A tyrosine on a loop, next to a helix bearing both positive and negative charges, marks this site on lysozyme g from the black swan, Cygnus atratus. The binder is a nanobody of 119 residues. All structures and binding outcomes here are computed, not measured.

Target sequence: RTDCYGNVNRIDTTGASCKTAKPEGLSYCGVPASKTIAERDLKAMDRYKTIIKKVGEKLCVEPAVIAGIISRESHAGKVLKNGWGDRGNGFGLMQVDKRSHKPQGTWNGEVHITQGTTILTDFIKRIQKKFPSWTKDQQLKGGISAYNAGAGNVRSYARMDIGTTHDDYANDVVARAQYYKQHGY

Starting nanobody: EVQLVESGGGLVKPGGSLRLSCAASGFTFSSNPMFWFRQAPGKEREFVSAIYFTGYILYADSVKGRFTISRDNAKNSLYLQMNSLRAEDTAVYYCVTNIVYDDEHVEYWGQGTLVTVSS

This is the structural model for those sequences.
Amino acid sequence: RTDCYGNVNRIDTTGASCKTAKPEGLSYCGVPASKTIAERDLKAMDRYKTIIKKVGEKLCVEPAVIAGIISRESHAGKVLKNGWGDRGNGFGLMQVDKRSHKPQGTWNGEVHITQGTTILTDFIKRIQKKFPSWTKDQQLKGGISAYNAGAGNVRSYARMDIGTTHDDYANDVVARAQYYKQHGY
Amino acid sequence: EVQLVESGGGLVKPGGSLRLSCAASGFTFSSNPMFWFRQAPGKEREFVSAIYFTGYILYADSVKGRFTISRDNAKNSLYLQMNSLRAEDTAVYYCVTNIVYDDEHVEYWGQGTLVTVSS
């Protein structure tokens, strides 16, 4: 089972901001831009599909959400140099921050994806405590936002992404995840 | 050379229907997403609908329930069935694709077909 933290298809999303879309060479923004980027990453993502689904089952997280984060963080590894990004501060497919965590495993392996997904579930649980009146779906969105900018940055549902990279992190990841859920993740 | 040629536009009364077509050539049609965008006079281009190469379909909220996107990979053709047309649907409609190569991605736009919804 992979549904402990809600259903990404039920989450409202405004998709990628133009700050995210334009560097990707897109003349449009929003949900269509997020899904175009997710589709561009699909071939590379499929290399990791079995691992992503295994980790999703293990931690009870939708594999599509894991894939959405991997697409946003590293384009399924396409932008990494020797498994590193963010000028050497982000490790692996899920860009685990070495300043906050000791990176574990190989940059594209099950141990790494387990570590990144555990960080996500820890943030979701912090959002559940911070906003117990939100639905599970809303708390999942908040946890995704916190994955990028910390739980302290999530101050309200409507503005949770203000302060994330390009002010669109959870909205963009949710839209990408919805694409991957339709593609067997 | 990539070519996208729209057809099927015209004048229609409110509540009427039109079917737009886009003939595509110069790329592997079945492996790429296809889009409809529109632009009304004096306004910015607006997303209308997408059909991704896997069959995933997306609509703008303003057209959901009235417009249906489809594709025929055997004929390299994209379609937009437009029902219950309104004055605000008046625009030039563009067929668009985003082609992904190993080391680049390129966006192509057709020349457009005019749809006018008027009494």
């Amino acid at each position: 089972r992979t549904d402990c933290y809600g259903n990404v298809n039920r989450i409202d999303t405004t998709g990628a901001s133009c700050k995210t879309a334009k560097p990707e060479g897109l003349s449009y923004c929003g949900v269509p831009a997020s899904k175009t980027i997710a589709e561009r990453d699909l071939k590379a993502m499929d290399r990791y599909k079995t691992i992503i689904k295994k980790v999703g089952e293990k931690l009870c997280v939708e594999p599509a959400v894991i894939a959405g984060i991997i697409s946003r963080e590293s384009h399924a590894g396409k932008v990494l140099k020797n498994g590193w990004g963010d000028r050497g501060n982000g490790f692996g497919l899920m860009q685990v921050d070495k300043r906050s965590h000791k990176p574990q495993g190989t940059w594209n392996g099950e141990v790494h994806i387990t570590q990144g997904t555990t960080i996500l579930t820890d943030f979701i649980k912090r959002i559940q405590k911070k906003f117990p009146s939100w639905t599970k779906d809303q708390q999942l969105k908040g946890g995704i936002s916190a994955y990028n900018a910390g739980a302290g940055n999530v101050r309200s549902y409507a503005r949770m992404d203000i302060g994330t990279t390009h002010d669109d992190y959870a909205n963009d990841v949710v839209a990408r995840a919805q694409y991957y859920k339709q593609h067997g993740y | 050379e990539v070519q996208l040629v729209e057809s099927g536009g015209g004048l229609v009364k409110p509540g009427g229907s039109l079917r737009l077509s886009c003939a595509a050539s110069g790329f592997t049609f079945s492996s790429n997403p296809m889009f409809w965008f529109r632009q009304a006079p004096g306004k910015e281009r607006e997303f209308v609908s997408a059909i991704y190469f896997t069959g995933y379909i997306l609509y703008a909220d303003s057209v959901k329930g009235r417009f249906t996107i489809s594709r025929d990979n055997a004929k390299n053709s994209l379609y937009l069935q437009m029902n219950s047309l309104r004055a605000e649907d008046t625009a030039v409609y563009y067929c668009v694709t985003n082609i992904v190569y190993d080391d680049e991605h390129v966006e192509y736009w057709g020349q457009g077909t005019l749809v006018t919804v008027s009494s």

Residues are numbered sequentially along each chain, not by an antibody scheme. Each round changes the current lead, initially the starting nanobody, which has no reliably predicted position on the target.

## Round 1

Problem: Could N98L, Y101R, D102R and H105S boost the binder's affinity?

Solution: No, they are predicted to reduce binding. These changes make the binder's third binding loop, CDR3, more positive. Neither version docks convincingly, so contacts cannot explain the decline.

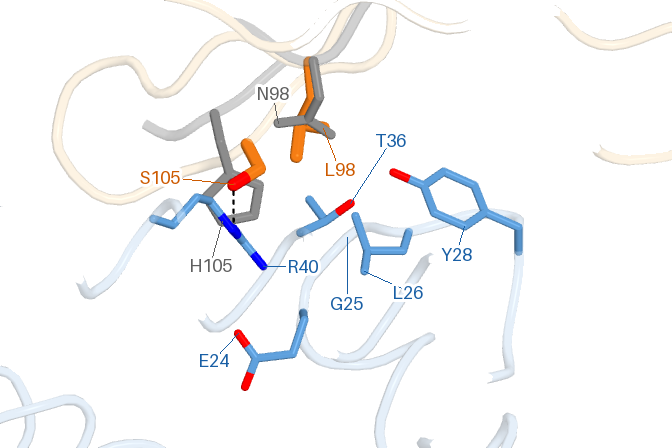
N98L and H105S, with old side chains gray, new ones orange, and target residues including Y28, T36 and R40 blue. Only one of the repeated predictions is pictured each time, with dashes for its possible hydrogen bonds; the description keeps to bonds found in a majority of the models.

## Round 2

Problem: What is the binding outcome of T54Y with N98Y?

Solution: A predicted reduction. Bulky tyrosines replace small polar residues in CDR2 and CDR3, but the binder's placement remains too uncertain to interpret. Both are discarded.

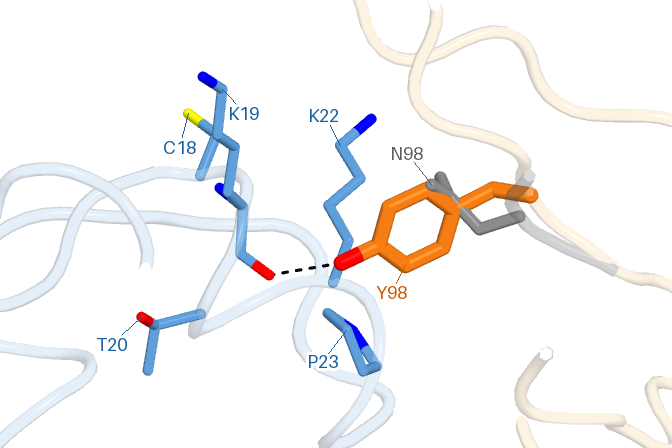
N98Y near target K19, T20 and K22, with the old binder overlaid on the new pose.

## Round 3

Problem: Might the variant with N32Y, P33D, N98L and H105S bind more poorly?

Solution: Yes, poorer binding is expected. Altering CDR1 and CDR3 together still yields no dependable interface to examine. The starting nanobody remains the current lead.

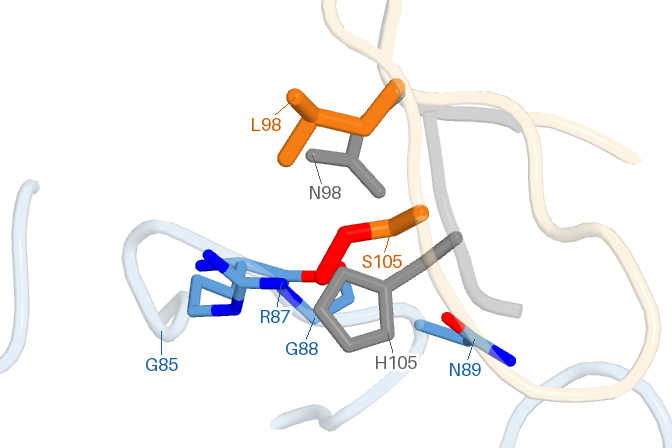
H105S and N98L near target R87 and N89, with the old binder overlaid on the new pose.

## Round 4

Problem: If we introduce P33D, N98L, H105G and E107Q, does binding go down?

Solution: Yes, predicted binding drops. These CDR1 and CDR3 changes also leave the docking unresolved, so the cause is unclear, and none is kept.

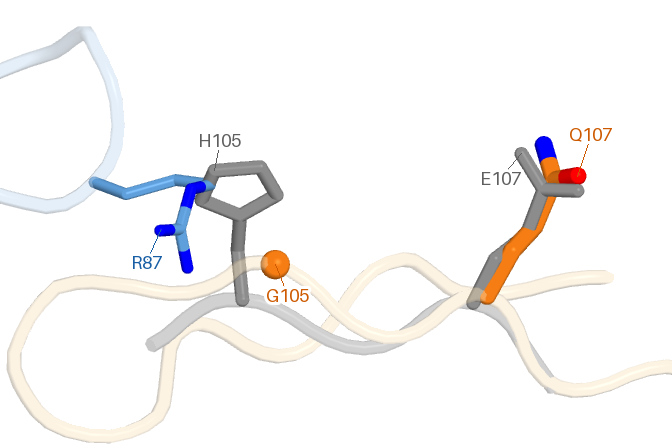
H105G and E107Q near target R87, with the old binder overlaid on the new pose.

## Round 5

Problem: Would you expect Y52F and H105Y to help the binder engage the target?

Solution: Yes, they are predicted to help, and a credible pose appears. In CDR2, F52 lacks the old hydroxyl and rests against target K35, T36 and E39. In CDR3, Y105 lies against target R40. Aromatic rings plausibly suit the carbon stretches of long charged side chains, though neither change is tested alone. Both enter the current lead.

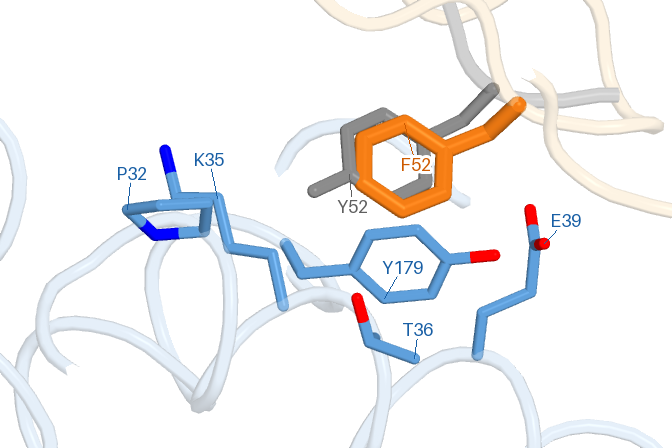
Y52F with target P32, K35, T36, E39 and Y179.

## Round 6

Problem: Does the variant with F53R and D103G enhance binding?

Solution: Yes, modelled binding improves. In CDR2, R53 keeps the packing and backbone hydrogen bond that F53 makes with target E39. CDR3 position 103 has no lasting contact either way, while binder L58 gains packing against target K35. Added positive charge near E39 may help, but so may a more flexible CDR3. Both changes carry forward.

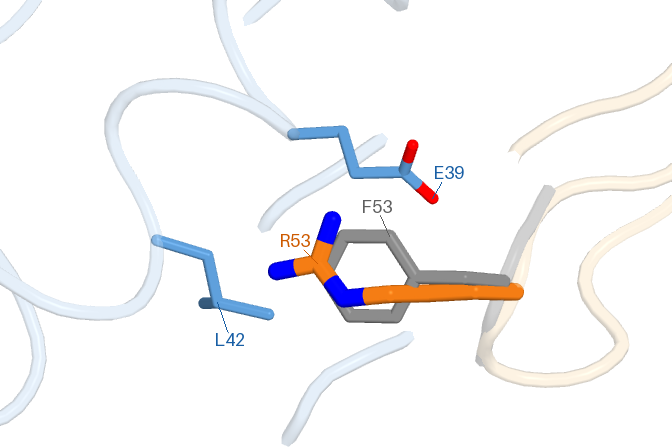
F53R with target E39 and L42.

## Round 7

Problem: Could F29V, I57L, I99V and E104R strengthen binding?

Solution: Yes, a large gain is predicted. These positions span all three binding loops, yet none holds a contact with the target before or after. Instead, binder N98 gains a hydrogen bond to target Y28. The loops may settle differently, though the contacts do not reveal which change is responsible. All four join the current lead.

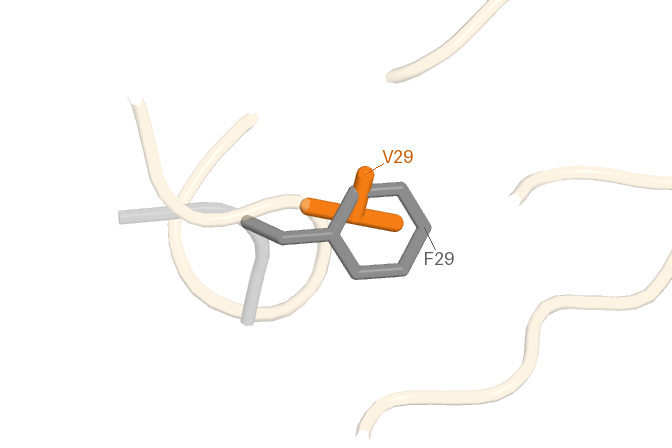
F29V, with no target residue near enough to draw.

## Round 8

Problem: What happens to binding with F52Y and R53F?

Solution: No meaningful shift is predicted. Restored in CDR2, Y52 keeps the packing against target K35, T36 and E39 and adds a hydrogen bond to the backbone of target P32. F53 retains the backbone bond to E39 and adds packing there. However, binder N98 loses its hydrogen bond to target R40, so gains and losses may cancel. The current lead stands.

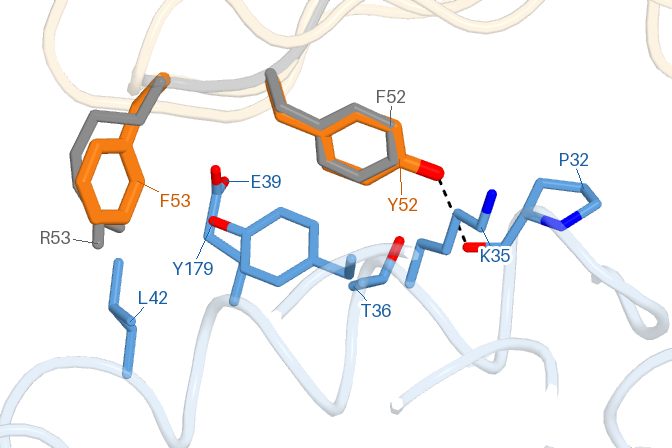
F52Y and R53F with target P32, K35, T36 and E39.

## Round 9

Problem: Might P33D with R53F weaken binding?

Solution: Yes, far weaker binding is expected. In the current lead, CDR1 residue P33 just grazes target E39, to which the backbone of binder R53 bonds. The variant loses any reliable pose. Since R53F is tolerated alongside F52Y, suspicion falls on P33D, which may repel E39 or remove proline's stiffening of the loop. The pair is rejected.

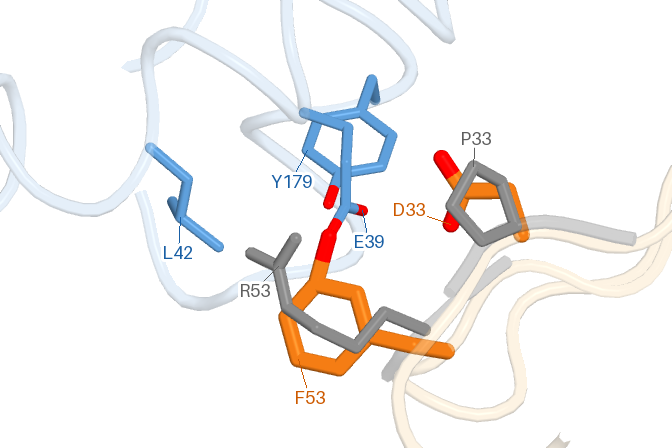
R53F and P33D with target E39, L42 and Y179.

## Round 10

Problem: If we introduce T54N and N98I, does binding fall?

Solution: Yes, computed binding falls. In CDR2, N54 preserves threonine's hydrogen bond and packing with target H183. In CDR3, I98 leans on target Y28 but cannot reproduce asparagine's hydrogen bonds to Y28 and R40, a plausible cost.

Other contacts shift too. Binder R45 gains hydrogen bonds to target S27, and binder F52 trades target T36 for Y179. Binder Y56 and L58 lose their packing with target H183 and K35, respectively. Neither change is kept.

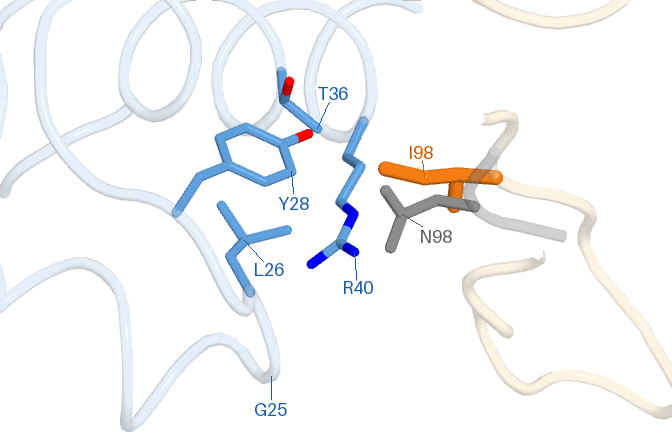
N98I with target Y28, T36 and R40.

## Round 11

Problem: Would you expect S31K, V99I, Y101E and V106I to aid engagement?

Solution: No, predicted engagement is about the same. These CDR1 and CDR3 positions make no persistent target contact in either version, which may explain why even new charges matter little. The current lead is unchanged.

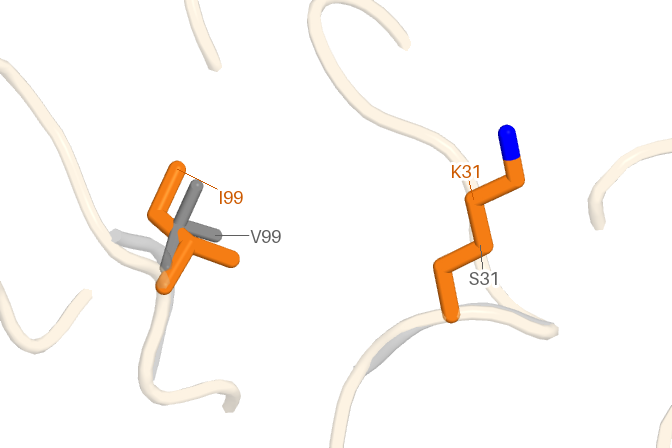
S31K and V99I, with no target residue within drawing range.

## Round 12

Problem: Does combining F35S, T54V, N98F and E107V enhance binding?

Solution: No, it sharply reduces predicted binding. In the current lead, F35 in CDR1 sits against target Y28, and T54 hydrogen-bonds to target H183. In CDR3, N98 bonds to target Y28 and R40, while E107 bonds to target S27 and lies against Y28. The replacements remove the ring at 35 and the polar groups at the others, and no trustworthy pose remains. Blame cannot be divided, and all are dropped.

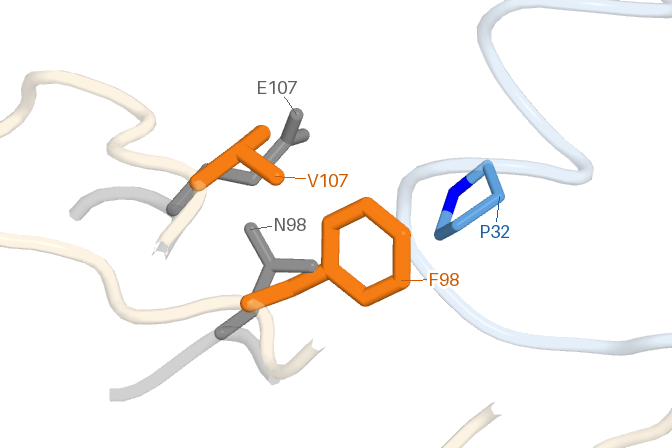
N98F and E107V near target P32, with the old binder overlaid on the new pose.

## Round 13

Problem: Could F35Y and T54Q raise affinity?

Solution: No, lower affinity is predicted. In CDR1, Y35 still sits against target Y28 and adds hydrogen bonds to Y28 and T36. In CDR2, Q54 touches target H183 but loses threonine's hydrogen bond. Binder F52 again trades target T36 for Y179, and binder R53 gains a bond to the backbone of target E39.

Glutamine may be too long to bond with H183, or the added hydroxyl may displace F52. Despite the new bonds, the current lead stays.

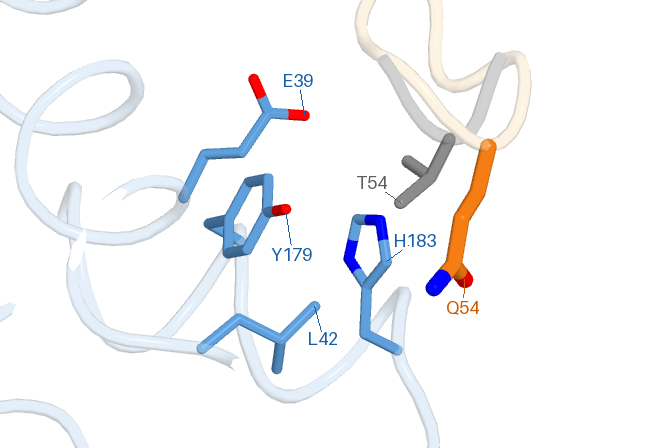
T54Q with target E39, L42, Y179 and H183.

## Round 14

Problem: What is the binding outcome of P33R, F52R, T54H and E107L?

Solution: A large predicted reduction. The changes span all three loops, replacing P33 beside target E39, the ring against target K35, T36 and E39, and the hydrogen-bond partners of target H183 and S27. The variant cannot be placed with confidence. Crowding, repulsion from K35 and lost bonds could all contribute, and the set is discarded.

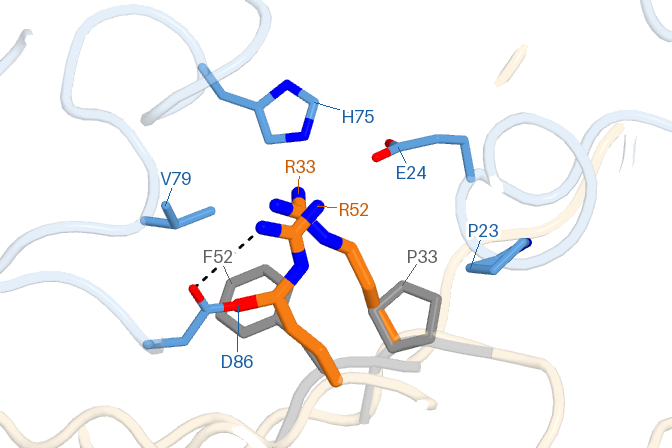
P33R and F52R near target E24, H75 and D86, with the old binder overlaid on the new pose.

## What this target favors

The best design comes from round 7 and is predicted to bind far better than the start. It carries F29V, Y52F, F53R, I57L, I99V, D103G, E104R and H105Y.

Final nanobody: EVQLVESGGGLVKPGGSLRLSCAASGFTVSSNPMFWFRQAPGKEREFVSAIFRTGYLLYADSVKGRFTISRDNAKNSLYLQMNSLRAEDTAVYYCVTNVVYDGRYVEYWGQGTLVTVSS

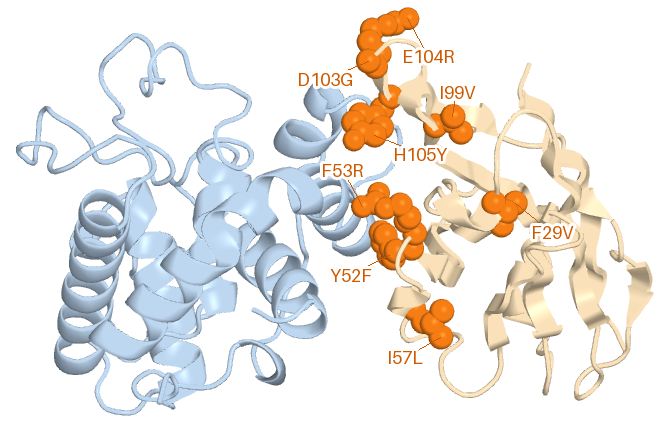
The final complex, with the target pale blue, the binder pale orange, and side chains that differ from the start as orange spheres.

The predictions favor surrounding target Y28 with both rings and polar partners. Binder F35 and framework F37 supply the rings, N98 hydrogen-bonds to target Y28 and R40, and E107 bonds to target S27.

Along the neighboring helix, they favor aromatic and hydrophobic packing. Binder position 52 suits phenylalanine or, apparently, tyrosine against target K35, T36 and E39. Binder F47 and L58 cover target P32, and Y105 meets target R40. Position 53 bonds through its backbone, so its side chain seems less constrained. Near the target's C-terminus, binder T54 offers H183 a short polar partner, while binder Y56 spans target K35, Y179, Q182 and H183.

Because the changes come in groups, the cautions are inferences. The predictions disfavor charged replacements for binder P33, hydrophobic or aromatic replacements for N98, bulky residues at 54, and removal of the carboxylate at 107. They also suggest that an extra hydrogen bond is of little use when existing contacts are lost along the way.